The target is the antitoxin SocA-like Panacea domain-containing protein.

Target sequence: MVQLLSCFEIADYFIWLANETGSFISHLKLQKLVYYAQAWHLALYNFPLFEEDFQAWVHGPVIPELYQKYQSFNWQPILKEVDFPQLPDNILAFLEEVAKEYFACDAYELEQMVHLEEPWQKARANLPADTPSEAIIQKEWMQEYYGSRAQEENQ

Starting binder sequence: MEEEIREILELARRQDYDAAEERLDAFYEKYRDELSSADRVKIKLRYRDRYRAELAEAVASGDPDAIEAARAKIRAVNFLYDGLAYLDEVYGQ

Computed backbone of the complex, before any changes:
Amino acid sequence: MVQLLSCFEIADYFIWLANETGSFISHLKLQKLVYYAQAWHLALYNFPLFEEDFQAWVHGPVIPELYQKYQSFNWQPILKEVDFPQLPDNILAFLEEVAKEYFACDAYELEQMVHLEEPWQKARANLPADTPSEAIIQKEWMQEYYGSRAQEENQ
Amino acid sequence: MEEEIREILELARRQDYDAAEERLDAFYEKYRDELSSADRVKIKLRYRDRYRAELAEAVASGDPDAIEAARAKIRAVNFLYDGLAYLDEVYGQ
């Protein structure tokens, strides 16, 4: 049985990693790392890591609950001491692979990547790029888009 | 404008994030009607490209103090951009 986690456990992994490596992680970067973890889990396993939804904000996908949790840091680095999350070994191995791909990118680079990808674009529909939106990025769109990219990488 | 950006970057480089935040908030309010999102990206890229070049030189020299100095400047540019993006999301309308 695949265990459904919370976005907060996934976020704690990336915050812990930033603390261990002395890396800069703001709320903006955190959201995108959590987004790609969900995106690739949907693509590879056809099942979400967590149920919380991303909204298609101007500067990338945002889980409102996670935003609320780290709101007090504003845009400062999240210098919060977190314990290494107690996650199943297969999830930790998966998150390590996500980190290898994305953790070195800054928030701007991750934003540019997301802006070019169909799930965020579909949620934005025909809105101007700088217009705020709370539209949900459907998990089905993420599964379809990143699933097709996973097949291309195996070719 | 440029001097204000450099002051914010210096505060963030020293990890004086409360002071840097206060200055960036004032900067955003002062310039919100003059700077487009594209202009803010140009500011990020100009400083990032400069400091990434400094990092590359420091890595080639093998001097750990120079490497850390360049990395601190890169972190400061990330603070600047992430703050402008955050303020756009909160106050941009």

Every structure and binding effect described here is inferred by computation, and none has been measured.

Q: Does making E21L, R52Y and N78V in the starting binder, the first incumbent, leave binding unchanged?

A: No, predicted binding goes down sharply. In the incumbent, E21 hydrogen bonds to target N74 and Q76, R52 forms salt bridges with target D106 and E109, and N78 rests against target F24. The new design finds no convincing placement. Leucine cannot make those hydrogen bonds and tyrosine has no positive charge, so either could contribute.

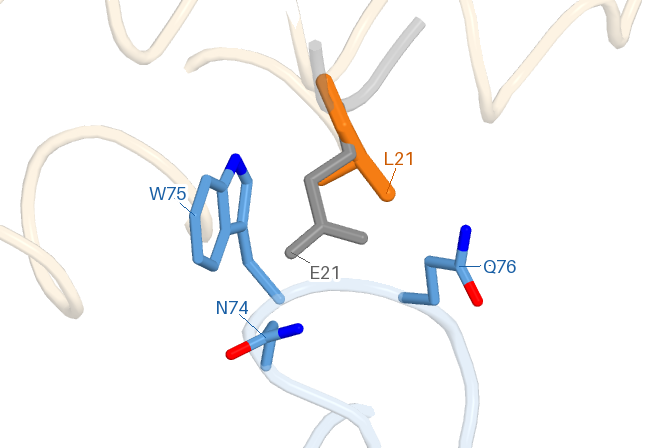
E21L beside target N74, W75 and Q76, with the old side chain gray, the new one orange and target residues blue. Throughout, dashed lines are the polar contacts of just the one model drawn; the text counts only contacts that most of the models share.

Q: What would you expect if E21T and L45F were applied to the binder?

A: Expect much weaker binding, likely. No reliable complex emerges. Threonine is polar but may be too short to reach target N74 and Q76 as E21 does, while phenylalanine may crowd the spot where L45 meets target Y108.

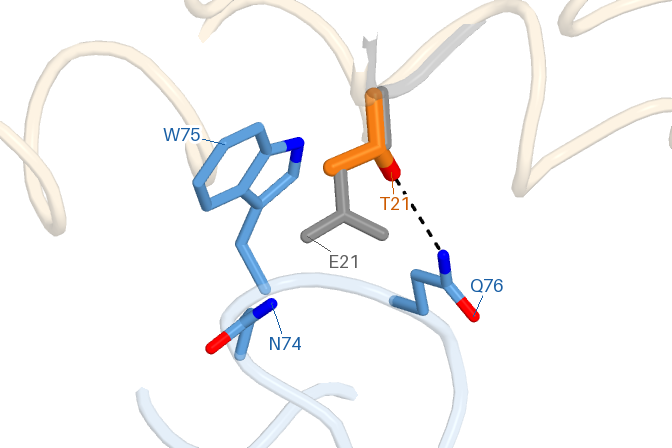
E21T with target N74, W75 and Q76.

Q: What is your verdict on S37Q, K44M and F79L: a help, a hindrance, or neither?

A: A predicted help, and this design becomes the incumbent. Q37 reaches target D130, where serine had no steady partner. M44 gives up lysine's salt bridge to target D106 and its contact with Y108. Binder L79 sits against target W75 and P77, whereas phenylalanine met F24, W75 and Q76. Elsewhere, binder D25 gains a hydrogen bond to target W75, binder Y86 loses one to target N74, and binder N78 shifts from target F24 to D106. A better fit around W75 is plausible, but no single change can take the credit.

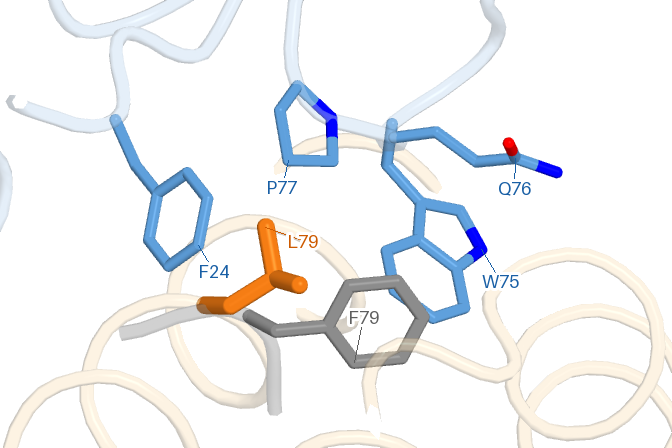
F79L with target F24, W75, Q76 and P77.

Q: Do V77A and Q93R hurt the binder's binding?

A: No, predicted binding is essentially unchanged, and the incumbent stays. Binder position 77 has no lasting contact as either valine or alanine. R93 lies against target P132, which glutamine only grazed, without evident benefit to the design.

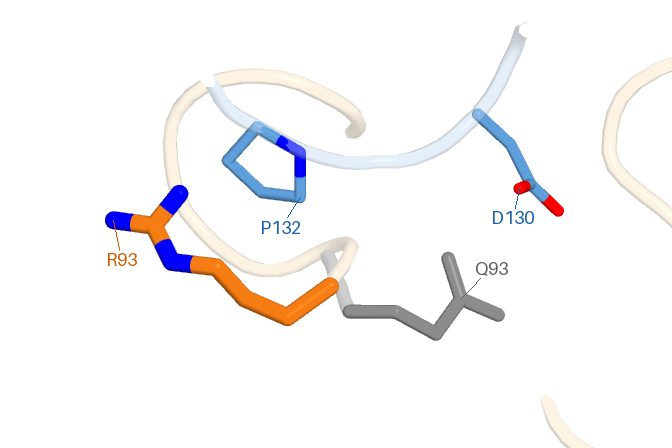
Q93R near target D130 and P132.

Q: True or false: A12L, V41A and N78Y would cost the binder some of its binding.

A: False; modelled binding is retained at about the same level, and the changes are not adopted. L12 newly reaches target W75, and Y78 adds a hydrogen bond to target D106 and contact with Y108. However, A41 nearly loses valine's contact with target Y108, and binder R48 loses its salt bridge to target D106. Gains and losses may cancel.

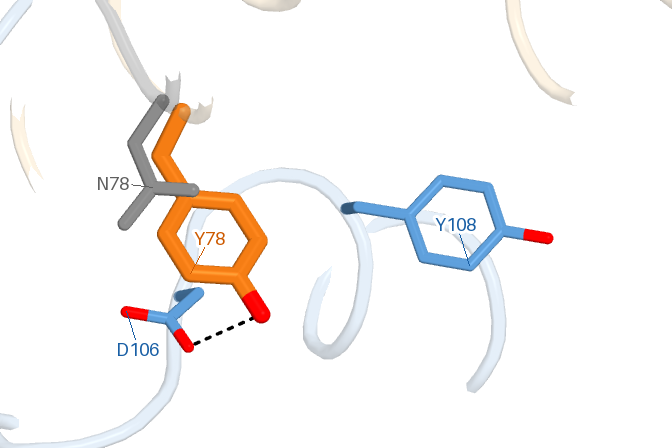
N78Y with target D106 and Y108.

Q: Does the combination of L45Q, R48P and N78I leave binding unchanged?

A: No, computed binding drops steeply, with no dependable docking. In the incumbent, L45 touches target Y108, while R48 and N78 engage target D106. Proline removes the charge at 48 and probably distorts the binder's third helix, though the other changes may also matter.

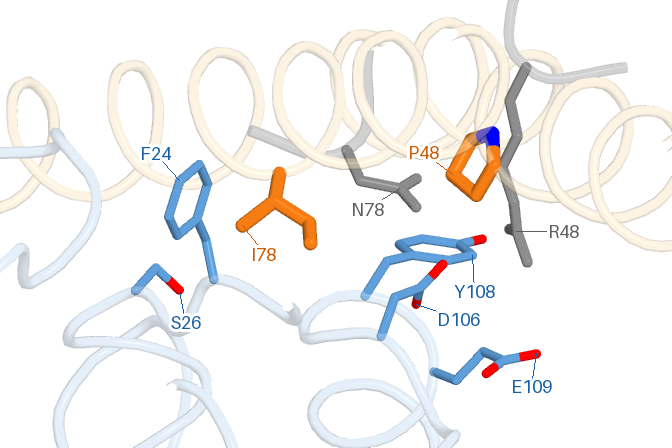
R48P and N78I with target F24, S26, D106, Y108 and E109.

Q: What would you expect from E21I, R48H and L79S in the binder?

A: Expect far weaker binding, probably. I21 still touches target N74 and W75 but drops glutamate's hydrogen bonds to N74 and Q76. H48 replaces the salt bridge to target D106 with a hydrogen bond, and S79 keeps target W75 but loses P77. Binder D18 and D25 also lose their hydrogen bonds. Despite some new contacts, the hold on the target's W75 loop appears to loosen.

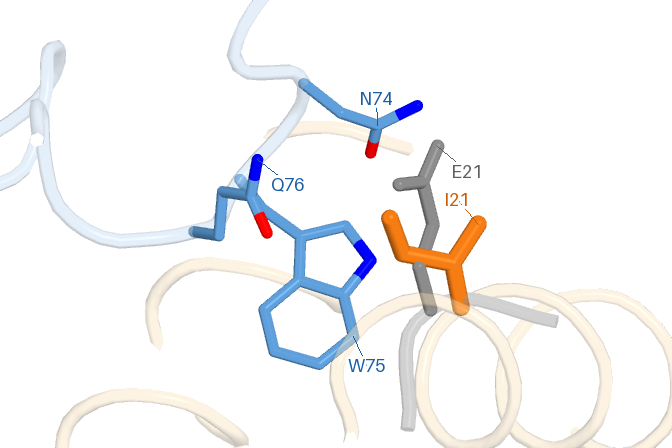
E21I with target N74, W75 and Q76.

Q: Are D82N, G83S and L87V a help, a hindrance, or neither?

A: A large predicted hindrance, leaving the binder's placement uncertain. In the incumbent, D82 hydrogen bonds to target S26, G83 skims target W75, and L87 leans on that same ring. Asparagine may be a poorer partner for the serine hydroxyl, a side chain at 83 may crowd the tryptophan, and valine may fall short of it.

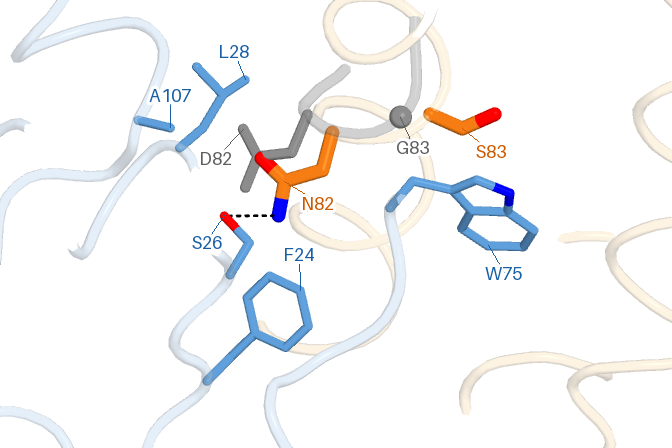
D82N and G83S with target F24, S26, L28, W75 and A107.

Q: Do A20K, A85Y and E89P hurt binding?

A: Yes, they are predicted to hurt it badly, and no credible complex forms. A20 lies at the edge of target W75 and A85 against target H59, where larger residues may not fit. E89 lies along target W57, V58 and H59, hydrogen bonding to the backbone of the latter two. Proline cannot replace those bonds and tends to break helices.

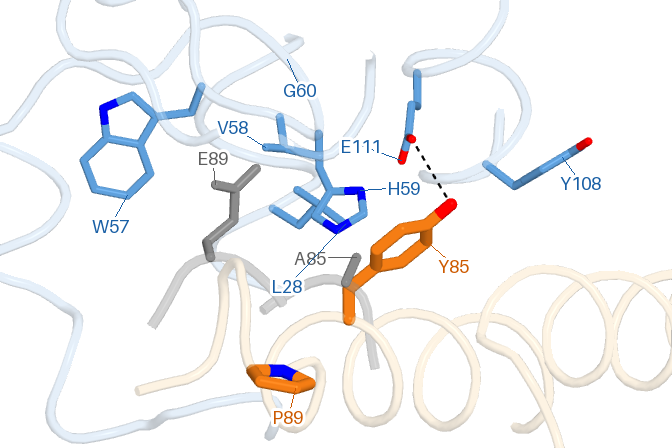
A85Y and E89P with target residues including W57, V58, H59 and Y108.

Q: True or false: D18L and Q37I would cost the binder some of its binding.

A: True, binding is lost in the prediction. L18 only brushes target Q76, to which aspartate hydrogen bonded, and binder D25 loses its bond to target W75. I37 keeps glutamine's contact with target D130 and adds H59, but the extra packing apparently does not repay the polar losses.

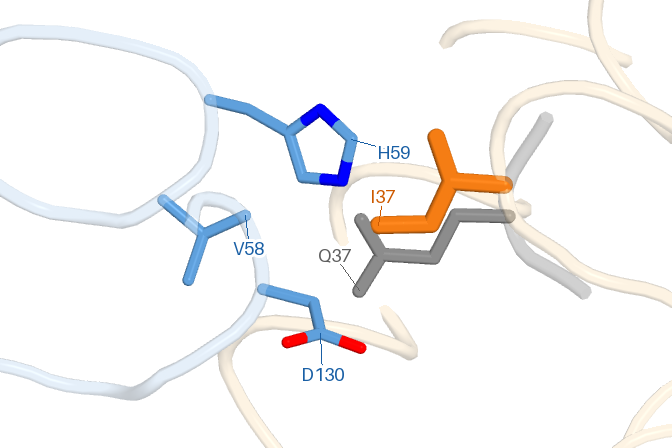
Q37I with target V58, H59 and D130.

Q: Do D82H and V90I leave binding unchanged?

A: No, expected binding falls a long way, and the binder has no clear seat. V90 only grazes target Y67, whereas D82 hydrogen bonds to target S26. Replacing that small acid with a bulky ring seems the likelier cause, although it is not tested alone.

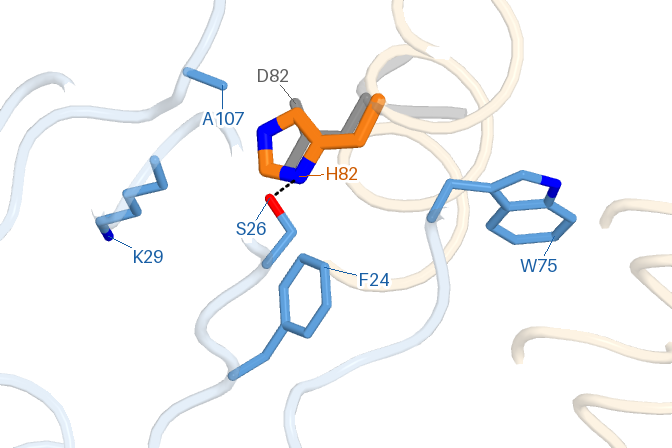
D82H with target F24, S26, K29, W75 and A107.

Q: What would you expect if the binder carried N78T and D82I?

A: Expect much weaker binding, likely, with no trustworthy bound arrangement. The incumbent's N78 touches target D106, and isoleucine cannot reproduce D82's hydrogen bond to target S26. Designs with asparagine, histidine or isoleucine at 82 all fare poorly, suggesting a need for aspartate, though each carries other changes.

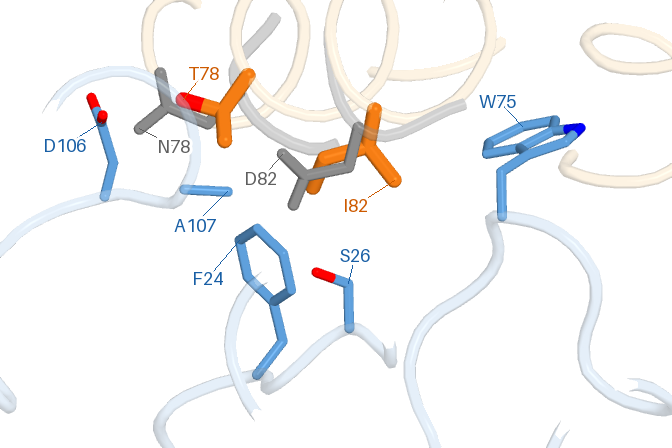
D82I and N78T with target F24, S26, W75, D106 and A107.

Q: Could you give a verdict on binder changes Y17N and L79W: help, hindrance, or neither?

A: A major hindrance, as modelled. Y17 spreads across target F24, Q76, P77 and L79, with a backbone hydrogen bond to Q76, while N17 merely touches Q76. Binder W79 keeps leucine's partners, adds target Q76 and hydrogen bonds to the backbone of target W75. Those gains may be outweighed by losing the broad ring at 17, or the tryptophan's bulk may carry its own cost.

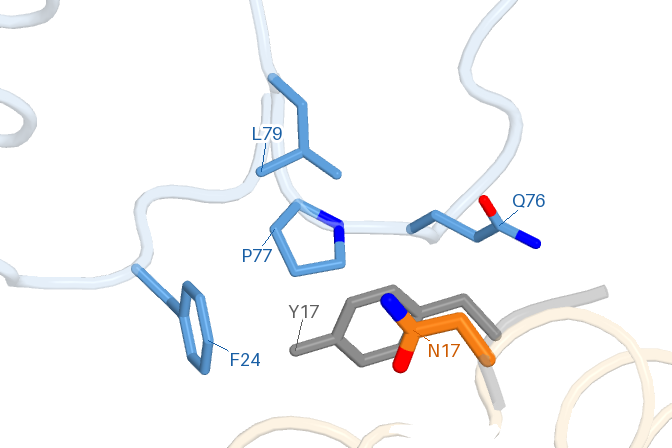
Y17N with target F24, Q76, P77 and L79.

Q: Do Y17Q, R75Y and V90I hurt the binder's binding?

A: Yes, predicted binding suffers greatly. Q17 retains only a faint contact with target Q76, and binder E21 no longer nestles against target N74. Binder Y75 keeps arginine's contact with target F24 and adds P77, while I90, like valine, hardly reaches target Y67. Again the missing ring at 17 is the leading suspect.

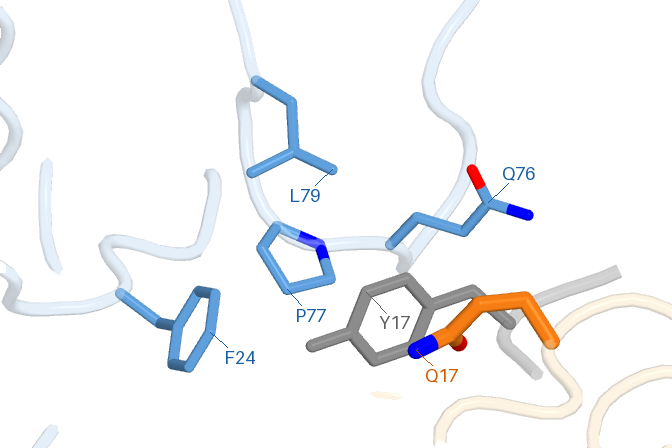
Y17Q with target F24, Q76, P77 and L79.

Q: True or false: A12L, N78Y and Q93R would cost the binder some of its binding.

A: False; it gains predicted binding, and this design becomes the incumbent. L12 reaches target W75, which alanine did not. Y78 keeps the contact with target D106, adds Y108 and hydrogen bonds to E109. R93 lies against target W57, whereas glutamine skimmed P132. Binder R48 loses its salt bridge to target D106. Covering more aromatic surface may explain the gain, but each change appeared earlier in a neutral design, so the combination seems to matter.

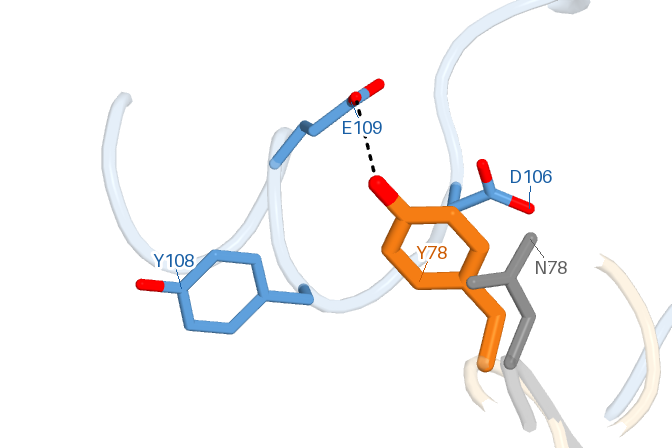
N78Y with target D106, Y108 and E109.

Q: Do L12W and Y86Q leave binding unchanged?

A: No, computed binding goes far down, and no well-defined complex results. Y86 sits among target L28, Y67, N74 and W75, a largely hydrophobic patch that glutamine would probably fill poorly. Tryptophan may also be too large for the place where L12 meets target W75.

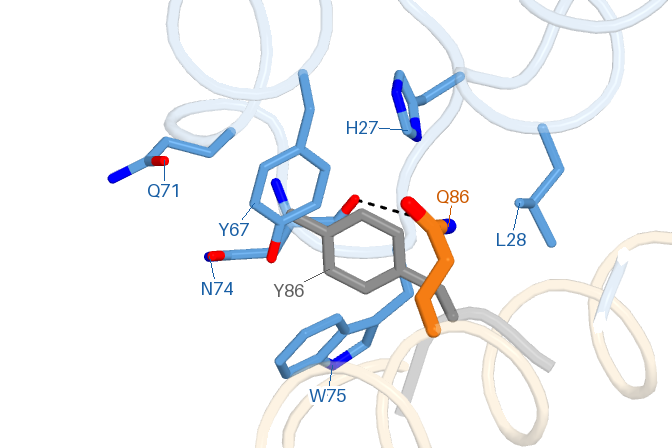
Y86Q with target H27, L28, Y67, Q71, N74 and W75.

Q: What would you expect from Y17F, Y86F and E89N?

A: Expect roughly unchanged binding, so the incumbent stays. F17 keeps tyrosine's partners and adds target F24 and a backbone hydrogen bond to Q76. F86 keeps target Y67, N74 and W75, trading L28 for H27. This suggests the rings matter more than their hydroxyls. N89 still touches target W57 but loses glutamate's bonds to the backbone of V58 and H59, and binder Y78 loses its bond to target E109. These losses are either minor or offset.

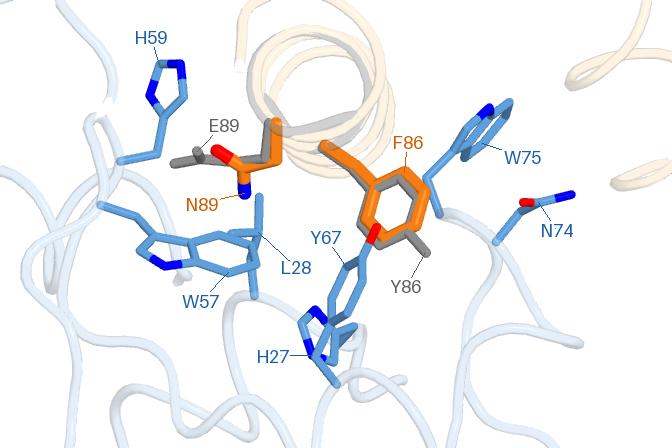
Y86F and E89N with target H27, L28, W57, H59, Y67, N74 and W75.

Q: What is your verdict on V41A and V77A: a help, a hindrance, or neither?

A: A help, by prediction, and both changes are kept. A41 gives up valine's contact with target Y108, position 77 still has no steady partner, and binder Y78 gains packing against target E109. Smaller neighbours may let Y78 settle, but the contacts do not clearly explain the gain, and each change also appeared in a neutral design.

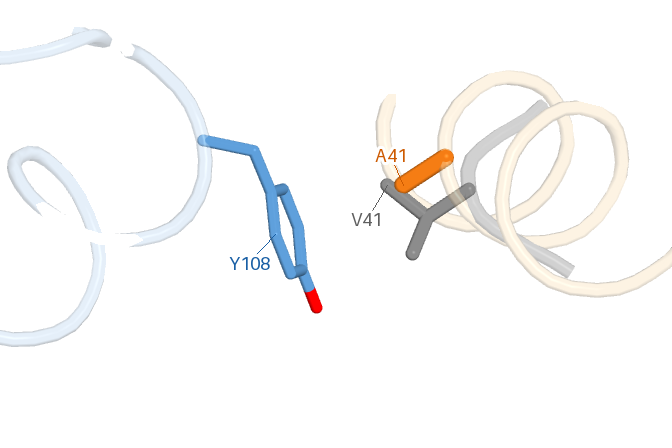
V41A beside target Y108.

That last design is the best overall, with a confidently modelled interface and predicted binding far better than at the start. It carries A12L, S37Q, V41A, K44M, V77A, N78Y, F79L and Q93R.

Final binder sequence: MEEEIREILELLRRQDYDAAEERLDAFYEKYRDELSQADRAKIMLRYRDRYRAELAEAVASGDPDAIEAARAKIRAAYLLYDGLAYLDEVYGR

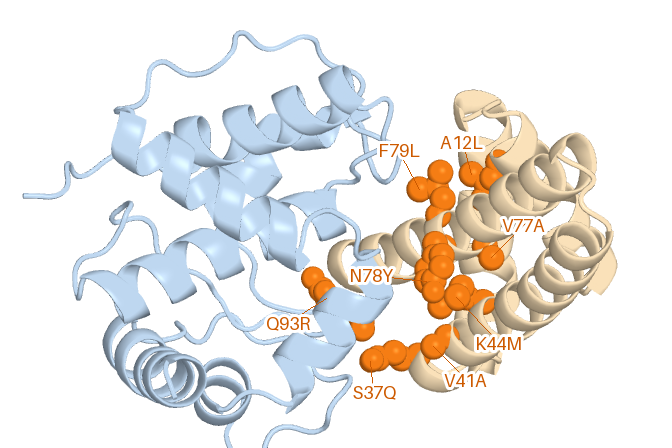
The whole final complex, with the target pale blue, the binder pale orange and side chains that differ from the start as orange spheres.

The predictions favor a binder that surrounds target W75 with hydrophobic side chains, here leucines at 12, 24, 79 and 87, and places aromatic rings at 17 and 86, where either tyrosine or phenylalanine appears to serve. Around this core they favor acidic hydrogen bond partners: binder D18, E21 and D25 for the target's N74 to Q76 stretch, and binder D82 for target S26.

Target Y108 is covered by binder M44, L45, Y78 and Y81, with those tyrosines also bonding to target E109 and E111, respectively. Binder A85, D88 and E89 hold the target's W57 to H59 loop, although E89's bonds seem negotiable, as do the starting salt bridges. Alanines at binder 41 and 77 suit the final combination.

The predictions argue against replacing binder E21 or D82, trading the rings at 17 or 86 for polar amides, putting proline in the contacting helices, and adding bulk at close approaches such as 20, 83 and 85. Because the changes always come in groups, these preferences for individual positions remain inferences.